# Shaping a nanobody against an EMBRYO DEFECTIVE 1674-like protein

A phenylalanine stands out near the start of our target, a large, oily ring that follows three small, polar serines. It belongs to protein EMBRYO DEFECTIVE 1674-like, from Solanoideae, and the sequence we have may be just one domain of that protein.

Here is the target: MAEANSFTLSSSFLKQVYLYDWWLIKADIGDGSKRLGVGGFTAKERPDGRVFHSTTIAKRRDTTTLVTVDGITILLSGFINRCRTLQNGFSSEVLKLF

And here is the starting binder, a nanobody of 125 residues: QVQLVESGGGSVQAGGSLRLSCAASGYTGNVYALGWFRQAPGKEREGVAALDALSGKIYYADSVKGRFTVSLDNAKNTVYLQMNSLKPEDTALYYCAADTNSRGPGLSASDYNYWGQGTQVTVSA

Computed backbone of the complex, before any changes:
């Protein structure tokens, strides 16, 4: 079955995604290199929140707003989840940027 | 207001193939899932396949796994259902449905709040 991560597919139907309790990820762009992405829960309260993982972040519009390479606007809520970000292989120095 | 228009239905002999299309328009917010459903005369509407926009995963009913494939043309905002190795029991009115309320992906009709008018698929023995 089509188990592949379908970041390209989501851009047709997702315009703005709110992320709660969010963290950094290393987004795979298919050529072996990895770029900065974000993950998080799509709702503030569980169990309704599902995990969303973005494609590569193309730009940061402001402190809470990111735009992905596939055109999705990500709206970040609250502070970065430091624990999950470090577990994904980012340094504590990167956390200071957020 | 999401508008969904199905096309591609028709008559085919068993073993044949058809490709259904679902063109989506009119949405101003997110569409979290798109699903294909079918209903044969006298039977309940059943889920066939669903695309979860958040994860990118595609789910299939057991009765169609390996025979049906969902694909997407982002440029046309169109979801396709490629139906291969068709059987007479696949005869049904096929619907495209959309979830704009983030009910979660699934093959339950109650998760979807927008529906197309359907396209008929008839498979003869």
């Amino acid at each position: 079955m089509a188990e592949a991560n379908s970041f390209t597919l989501s851009s047709s139907f997702l315009k703005q995604v709110y992320l709660y309790d969010w963290w950094l990820i290393k987004a795979d762009i298919g050529d072996g290199s990895k770029r900065l992405g974000v993950g998080g829960f799509t709702a503030k309260e569980r169990p309704d929140g599902r995990v969303f993982h973005s494609t590569t972040i193309a730009k940061r519009r402001d402190t809470t707003t990111l735009v992905t390479v596939d055109g999705i606007t990500i709206l970040l809520s609250g502070f970065i989840n430091r624990c999950r970000t470090l577990q994904n292989g980012f340094s504590s120095e990167v956390l200071k940027l957020f | 207001q999401v508008q969904l228009v199905e096309s591609g239905g028709g008559s085919v002999q068993a073993g044949g193939s058809l490709r259904l299309s679902c063109a989506a328009s009119g949405y101003t917010g997110n569409v979290y899932a798109l699903g294909w459903f079918r209903q044969a005369p006298g039977k309940e509407r059943e889920g066939v396949a669903a695309l979860d926009a958040l994860s990118g995963k595609i789910y299939y009913a057991d009765s169609v796994k390996g025979r049906f494939t969902v694909s997407l043309d982002n440029a046309k905002n169109t979801v396709y259902l490629q139906m291969n190795s068709l059987k007479p029991e696949d005869t049904a009115l096929y619907y495209c449905a959309a979830d704009t309320n983030s009910r979660g992906p699934g093959l339950s009709a109650s998760d979807y709040n927008y529906w197309g008018q359907g396209t008929q698929v008839t498979v003869s023995a």

The structures and effects on binding you will meet are all computed, so take them as plausible guesses rather than measurements. Residues are numbered straight along each chain, with no antibody numbering scheme, and the nanobody's three variable loops are CDR1, CDR2 and CDR3. Every mutation is in the binder, and each mutant is built from and compared with the incumbent, the best design so far. We begin with a nanobody that the calculation cannot place reliably on the target.

## The binder's loops and the target's surface

The first mutant changes tyrosine 27 to lysine in CDR1, glycine 56 to histidine in CDR2 and glycine 104 to glutamate in CDR3. The calculation is indifferent. His56 rests against target Leu9 and Glu104 against target Arg50, while Lys27 finds no lasting partner. Glutamate beside arginine sounds attractive, but the combination brings no net gain, so we keep the starting design.

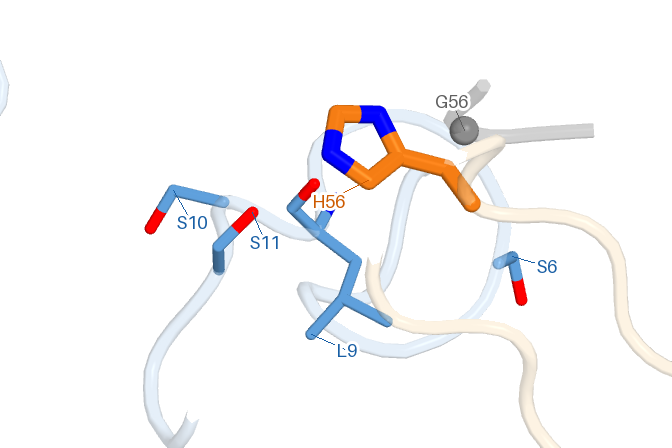
Glycine 56 to histidine near target Ser6, Leu9, Ser10 and Ser11, with the old residue gray, the new one orange and the target blue. Only one of the repeated predictions is pictured each time, with dashes for its possible hydrogen bonds; some don't hold up in repeat predictions, and the text doesn't count them.

Next, threonine 28 to glutamine, in CDR1, is neither favored nor disfavored. The longer polar side chain only grazes target Lys15, which is presumably too little to matter.

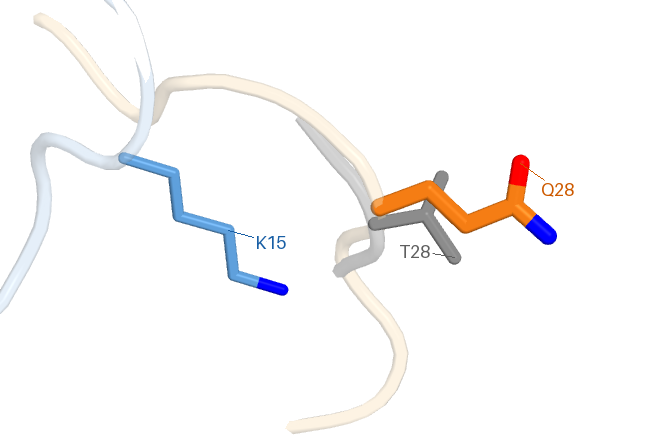
Threonine 28 to glutamine, with target Lys15.

Now take leucine 34 to asparagine in CDR1, leucine 54 to glutamine in CDR2 and glycine 104 to leucine in CDR3. The calculation disfavors this mutant. Like the incumbent, it has no dependable placement, so contacts cannot tell us why. Trading two leucines for polar amides may remove useful hydrophobic surface.

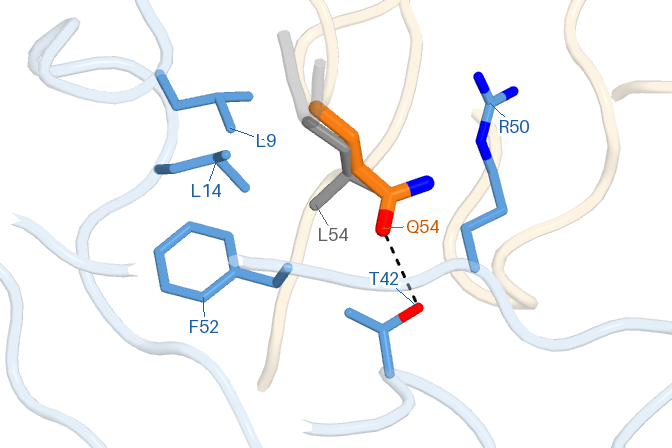
Leucine 54 to glutamine, among target Leu9, Leu14, Thr42, Arg50 and Phe52.

Changing lysine 57 to arginine, in CDR2, makes no real difference. The positive charge is preserved, and the arginine merely brushes target Ala4 and Phe7.

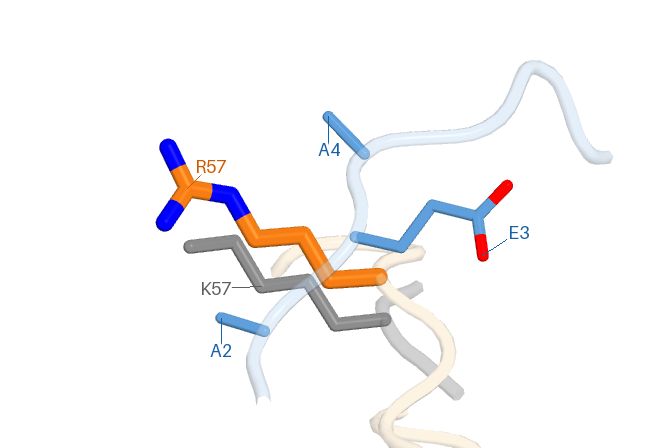
Lysine 57 to arginine, with target Ala2, Glu3 and Ala4.

In CDR3, glycine 104 to alanine comes out level with the incumbent. Alanine adds just a methyl group, and its contact with target Arg50 is faint.

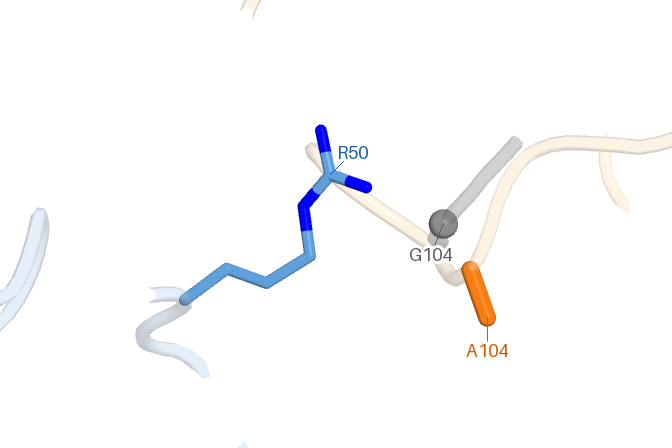
Glycine 104 to alanine near target Arg50, with the old binder superimposed on the new pose.

The next mutant combines asparagine 30 to aspartate in CDR1 with alanine 53 to lysine and lysine 57 to methionine in CDR2, and it is disfavored. All three mutations alter charge, and one puts a long side chain where a methyl group was. With no trustworthy pose, we cannot assign the blame.

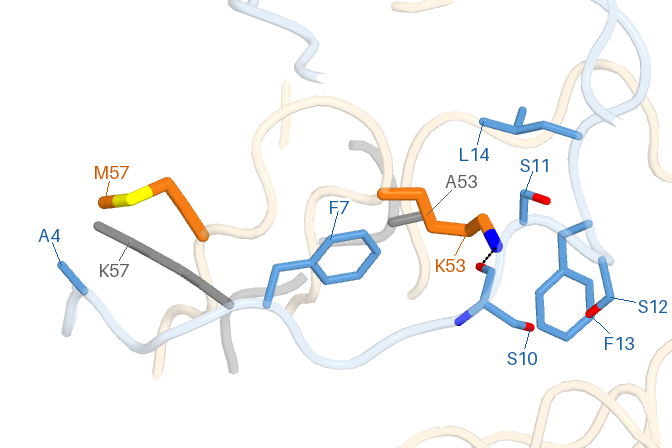
Alanine 53 to lysine and lysine 57 to methionine, with target Ala4, Phe7 and Ser10 through Leu14.

Pair asparagine 30 to aspartate with leucine 54 to tyrosine, and the calculation again disfavors the result. The placement remains uncertain, leaving no contacts to interpret. Asp30 has now appeared in two disfavored mutants, as has the loss of Leu54, but neither has been tested alone.

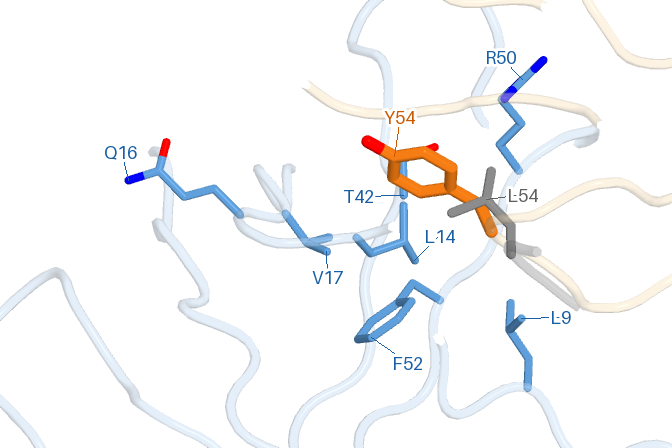
Leucine 54 to tyrosine, with target residues including Leu14, Thr42, Arg50 and Phe52.

Leucine 51 to asparagine and serine 55 to glycine in CDR2, together with proline 105 to isoleucine in CDR3, produce a tie. None of the new residues keeps in touch with the target, which may be why such different chemistry counts for so little.

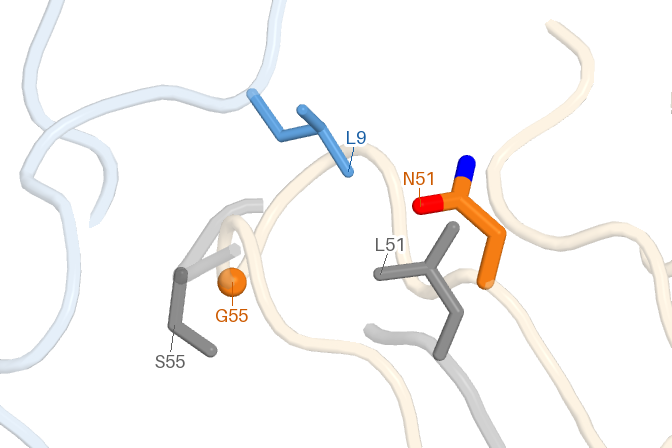
Serine 55 to glycine and leucine 51 to asparagine, with target Leu9.

What about valine 31 to alanine in CDR1, with alanine 53 to valine and lysine 57 to proline in CDR2? This set is disfavored. Proline restricts the backbone and could distort CDR2, but that is conjecture, since the mutant has no reliable pose.

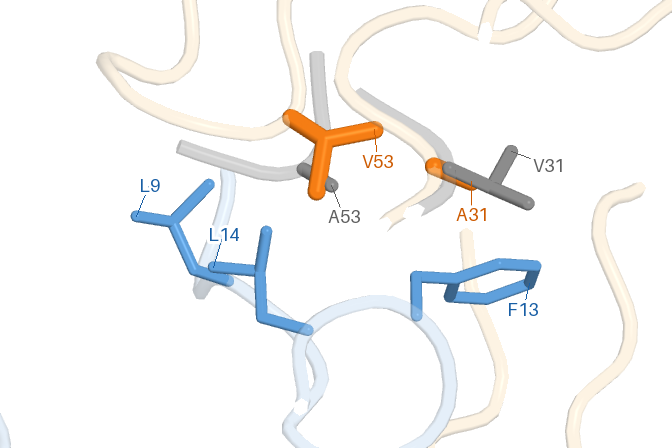
Alanine 53 to valine and valine 31 to alanine, near target Leu9, Phe13 and Leu14.

With asparagine 30 to threonine and alanine 53 to leucine, the calculation shows no preference. It still cannot settle where the binder sits, so we cannot say what the larger side chain at 53 touches. The starting design remains the incumbent.

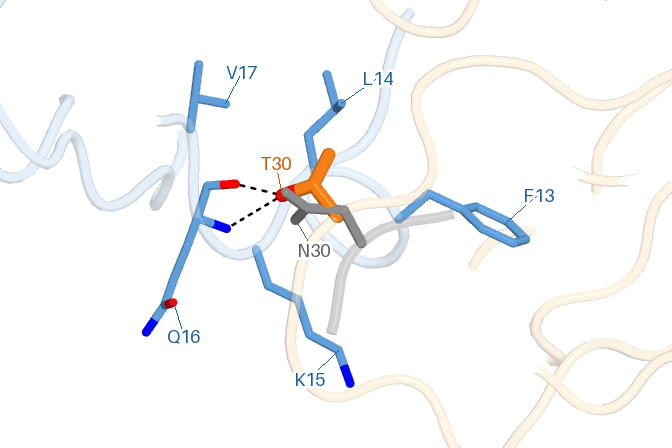
Asparagine 30 to threonine, alongside target Phe13 through Val17.

## The loop around target Phe13

We come to threonine 28 to isoleucine with glycine 104 to proline, a pair favored by the calculation. There is now a pose to read: Ile28 lies against target Phe13, the ring we began with, while Pro104 just skims target Asp48. Isoleucine keeps threonine's branched shape but is entirely nonpolar in its side chain, a good match for an aromatic ring. That makes it the likelier contributor, although the two are not separated. Both pass into the new incumbent.

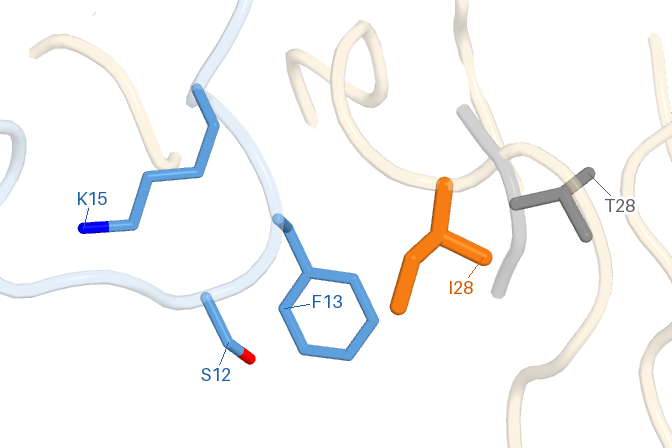
Threonine 28 to isoleucine, with target Ser12, Phe13 and Lys15.

From there, isoleucine 28 to serine with serine 55 to methionine is disfavored. Position 28 gives up its packing on target Phe13 for a glancing touch on Lys15. Met55 reaches target Arg50 and Val51, where serine had no steady partner, but only just. The binder shifts, bringing its framework residue Leu72 onto target Leu9. These additions apparently fail to repay the lost contact with the ring.

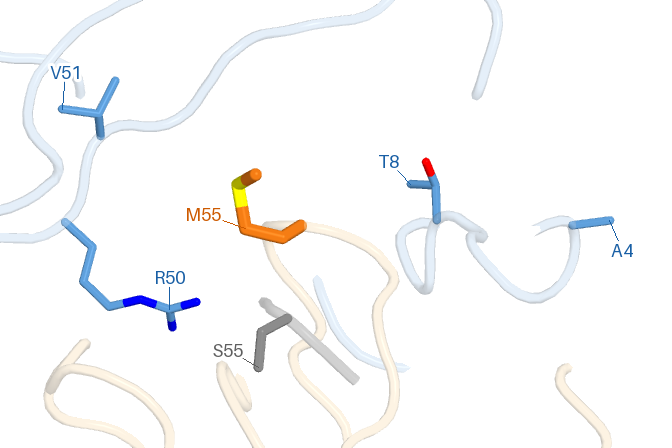
Serine 55 to methionine, with target Ala4, Thr8, Arg50 and Val51.

Alanine 53 to leucine now comes alone, and the calculation favors it. Alanine made only light contact with target Phe7, Thr8, Ser11 and Leu14, whereas leucine is long enough to press against Phe13 and Leu14.

The binder moves as well. Its Ile28 gains packing on target Ser12, its Gly29 a backbone hydrogen bond with target Leu14, and its Asn77 packing on target Phe13. In exchange, binder Val31 and Asn74 lose hydrogen bonds to target Phe13 and Ser12 respectively, and binder Val79 leaves the ring. We carry Leu53 forward. Remember that it gave no gain alongside Thr30: perhaps it needs an already seated binder, or perhaps the threonine masked it.

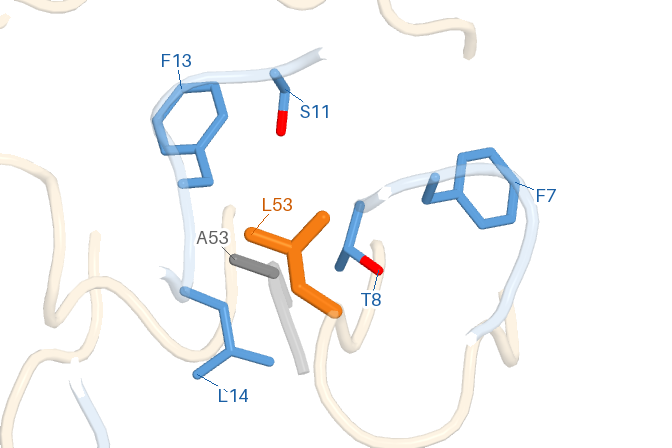
Alanine 53 to leucine, among target Phe7, Thr8, Ser11, Phe13 and Leu14.

Next door in CDR2, leucine 54 to tryptophan with serine 55 to tyrosine is strongly disfavored. In the incumbent, Leu54 nestles among target Leu14, Arg50 and Phe52, while Ser55 has no stable contact. The mutant can no longer be placed with confidence. Tryptophan may be too bulky for the space that leucine fills, though this pair alone cannot tell us which ring is responsible.

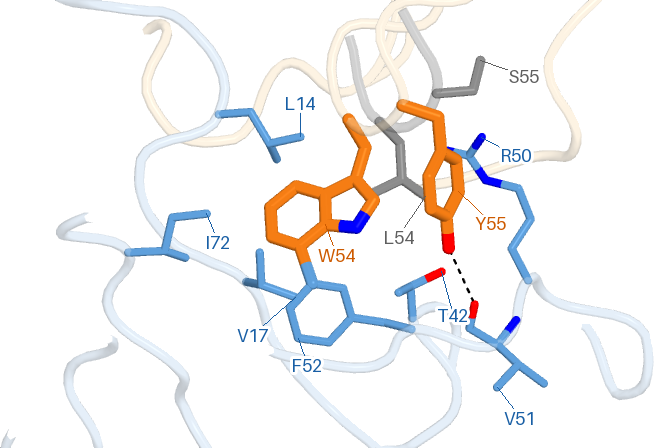
Leucine 54 to tryptophan and serine 55 to tyrosine, with target residues including Leu14, Arg50, Val51 and Phe52.

In CDR1, we change isoleucine 28 to alanine, tyrosine 32 to glycine and leucine 34 to methionine. The calculation disfavors this by a wide margin. All three incumbent residues lean on the target: Ile28 on Ser12 and Phe13, Tyr32 on Leu14 and Thr42, and Leu34 on Phe13. With two cut back and the third reshaped, the defined pose disappears, probably because so much packing surface goes at once.

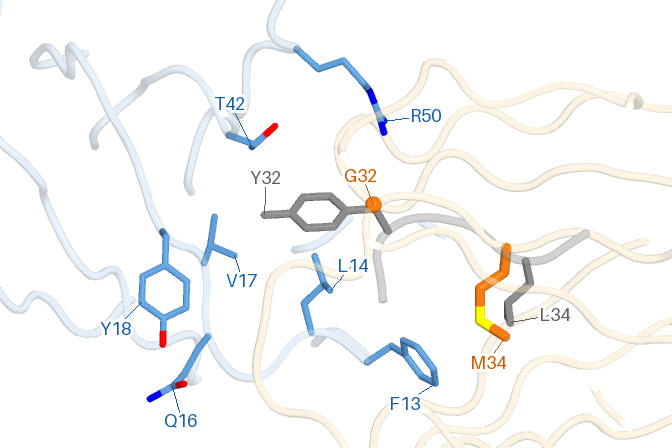
Tyrosine 32 to glycine and leucine 34 to methionine, with target residues including Phe13, Leu14, Tyr18 and Thr42.

Glycine 29 to asparagine and valine 31 to isoleucine in CDR1, joined by lysine 57 to arginine, are favored. Gly29 made backbone hydrogen bonds with target Leu14, Lys15 and Gln16; Asn29 keeps the latter two and adds packing on Gln16. Ile31 packs against target Phe13 as valine did, but its backbone bond moves from target Leu14 to Phe13. Binder Asn30 also gains a backbone bond to that phenylalanine, and binder Asn74 now hydrogen-bonds to target Ser12, on which Ile28 no longer packs.

Position 57 has no steady contact before or after, and arginine there was neutral earlier. The gain therefore probably comes from a better fit of CDR1 along the target's backbone. All three mutations enter the incumbent.

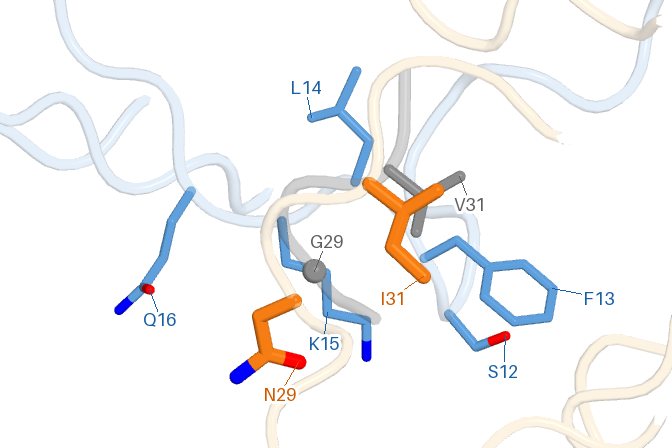
Glycine 29 to asparagine and valine 31 to isoleucine, along target Ser12 through Gln16.

## CDR2, target Arg50 and the target's N-terminal stretch

Now consider serine 55 to tyrosine and isoleucine 58 to threonine in CDR2, with proline 104 to glycine in CDR3. The calculation favors this mutant, and it becomes the incumbent. Where serine only grazed target Arg50, Tyr55 packs against Arg50 and Val51 and hydrogen-bonds to the Val51 backbone. Tyrosine suits such a spot, offering both a broad ring and a hydroxyl. Binder Leu54 also gains packing on target Thr42, and binder Ser102 a hydrogen bond to target Arg50.

Position 58 loses a faint contact with target Asn5, and position 104 gains one with Arg50. Tyr55 thus looks like the main contributor, though it is not isolated. Its presence here also points suspicion at Trp54 in the earlier pair.

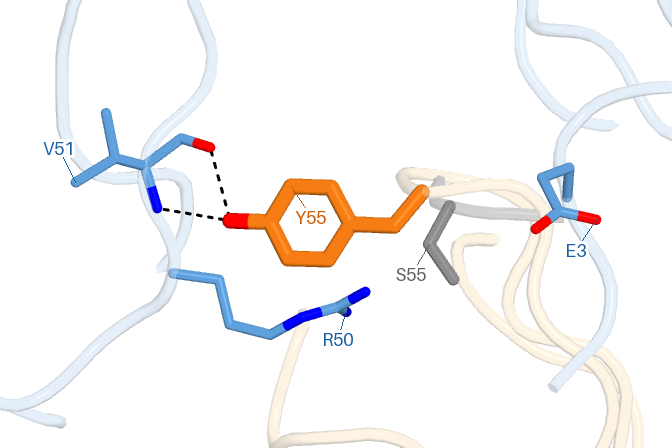
Serine 55 to tyrosine, with target Glu3, Arg50 and Val51.

Staying in CDR2, leucine 51 to valine with glycine 56 to arginine is disfavored. Neither old residue had a lasting contact. Val51 now meets target Leu9, and Arg56 brushes target Asn5, Ser6 and Leu9. Binder Asn29 gains packing on target Lys15, and binder Asn74 a hydrogen bond to target Ser10. However, binder Leu72 comes off target Phe13, and that loss plausibly outweighs the gains around the edge.

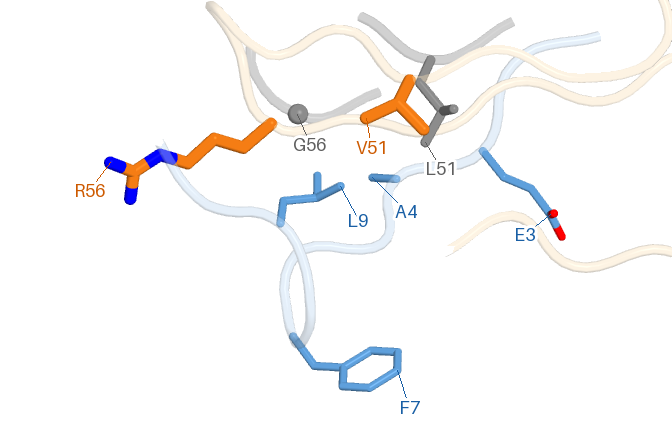
Glycine 56 to arginine and leucine 51 to valine, with target Glu3, Ala4, Phe7 and Leu9.

## The interface as a whole

The best design overall is the incumbent that acquired Tyr55. It differs from the start at Ile28, Asn29, Ile31, Leu53, Tyr55, Arg57 and Thr58, with position 104 back to glycine. The calculation strongly favors it over the starting nanobody and predicts its interface with confidence.

Here is its sequence: QVQLVESGGGSVQAGGSLRLSCAASGYINNIYALGWFRQAPGKEREGVAALDLLYGRTYYADSVKGRFTVSLDNAKNTVYLQMNSLKPEDTALYYCAADTNSRGPGLSASDYNYWGQGTQVTVSA

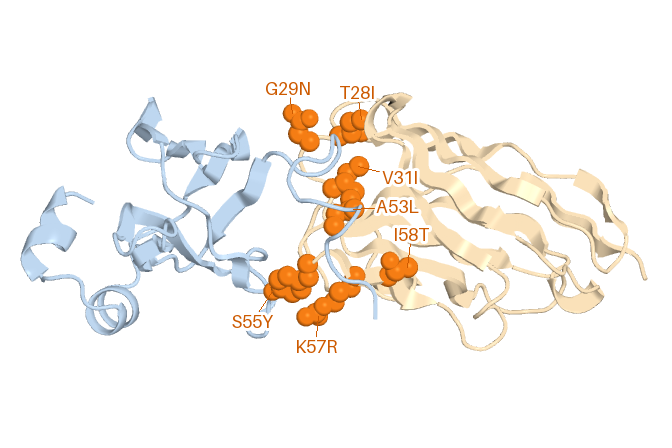
The final complex, with the target pale blue, the binder pale orange and the side chains that differ from the start as orange spheres.

So what does this target want? Above all, the predictions favor a largely aliphatic pocket around its Phe13. The binder builds one from Ile28, Ile31, Leu34 and Leu53, helped by framework Ala24, Leu72 and Asn77. Beside it, binder residues 29 to 31 pair with the backbone of target Phe13, Lys15 and Gln16. Binder Tyr32 covers target Leu14 and Thr42, and the framework asparagines at 74 and 77 supply hydrogen bonds to target Ser12.

Around target Arg50, the predictions favor mixed chemistry. On the binder, that means leucine at 54 and tyrosine at 55 for packing, with a modelled salt bridge from Asp52 and a hydrogen bond from Ser102. Binder Arg103 adds a salt bridge to target Glu45, though it sits near the like charge of target Arg46. These last three binder positions were never varied, so their value is inferred from the structure alone.

The things to avoid come from combined mutations, so hold them loosely. The predictions disfavor mutants that shrink binder Ile28 or Tyr32, put aspartate at 30, or replace Leu54 with a polar or aromatic side chain. They also disfavor those that pick up peripheral contacts while simply giving up packing on target Phe13.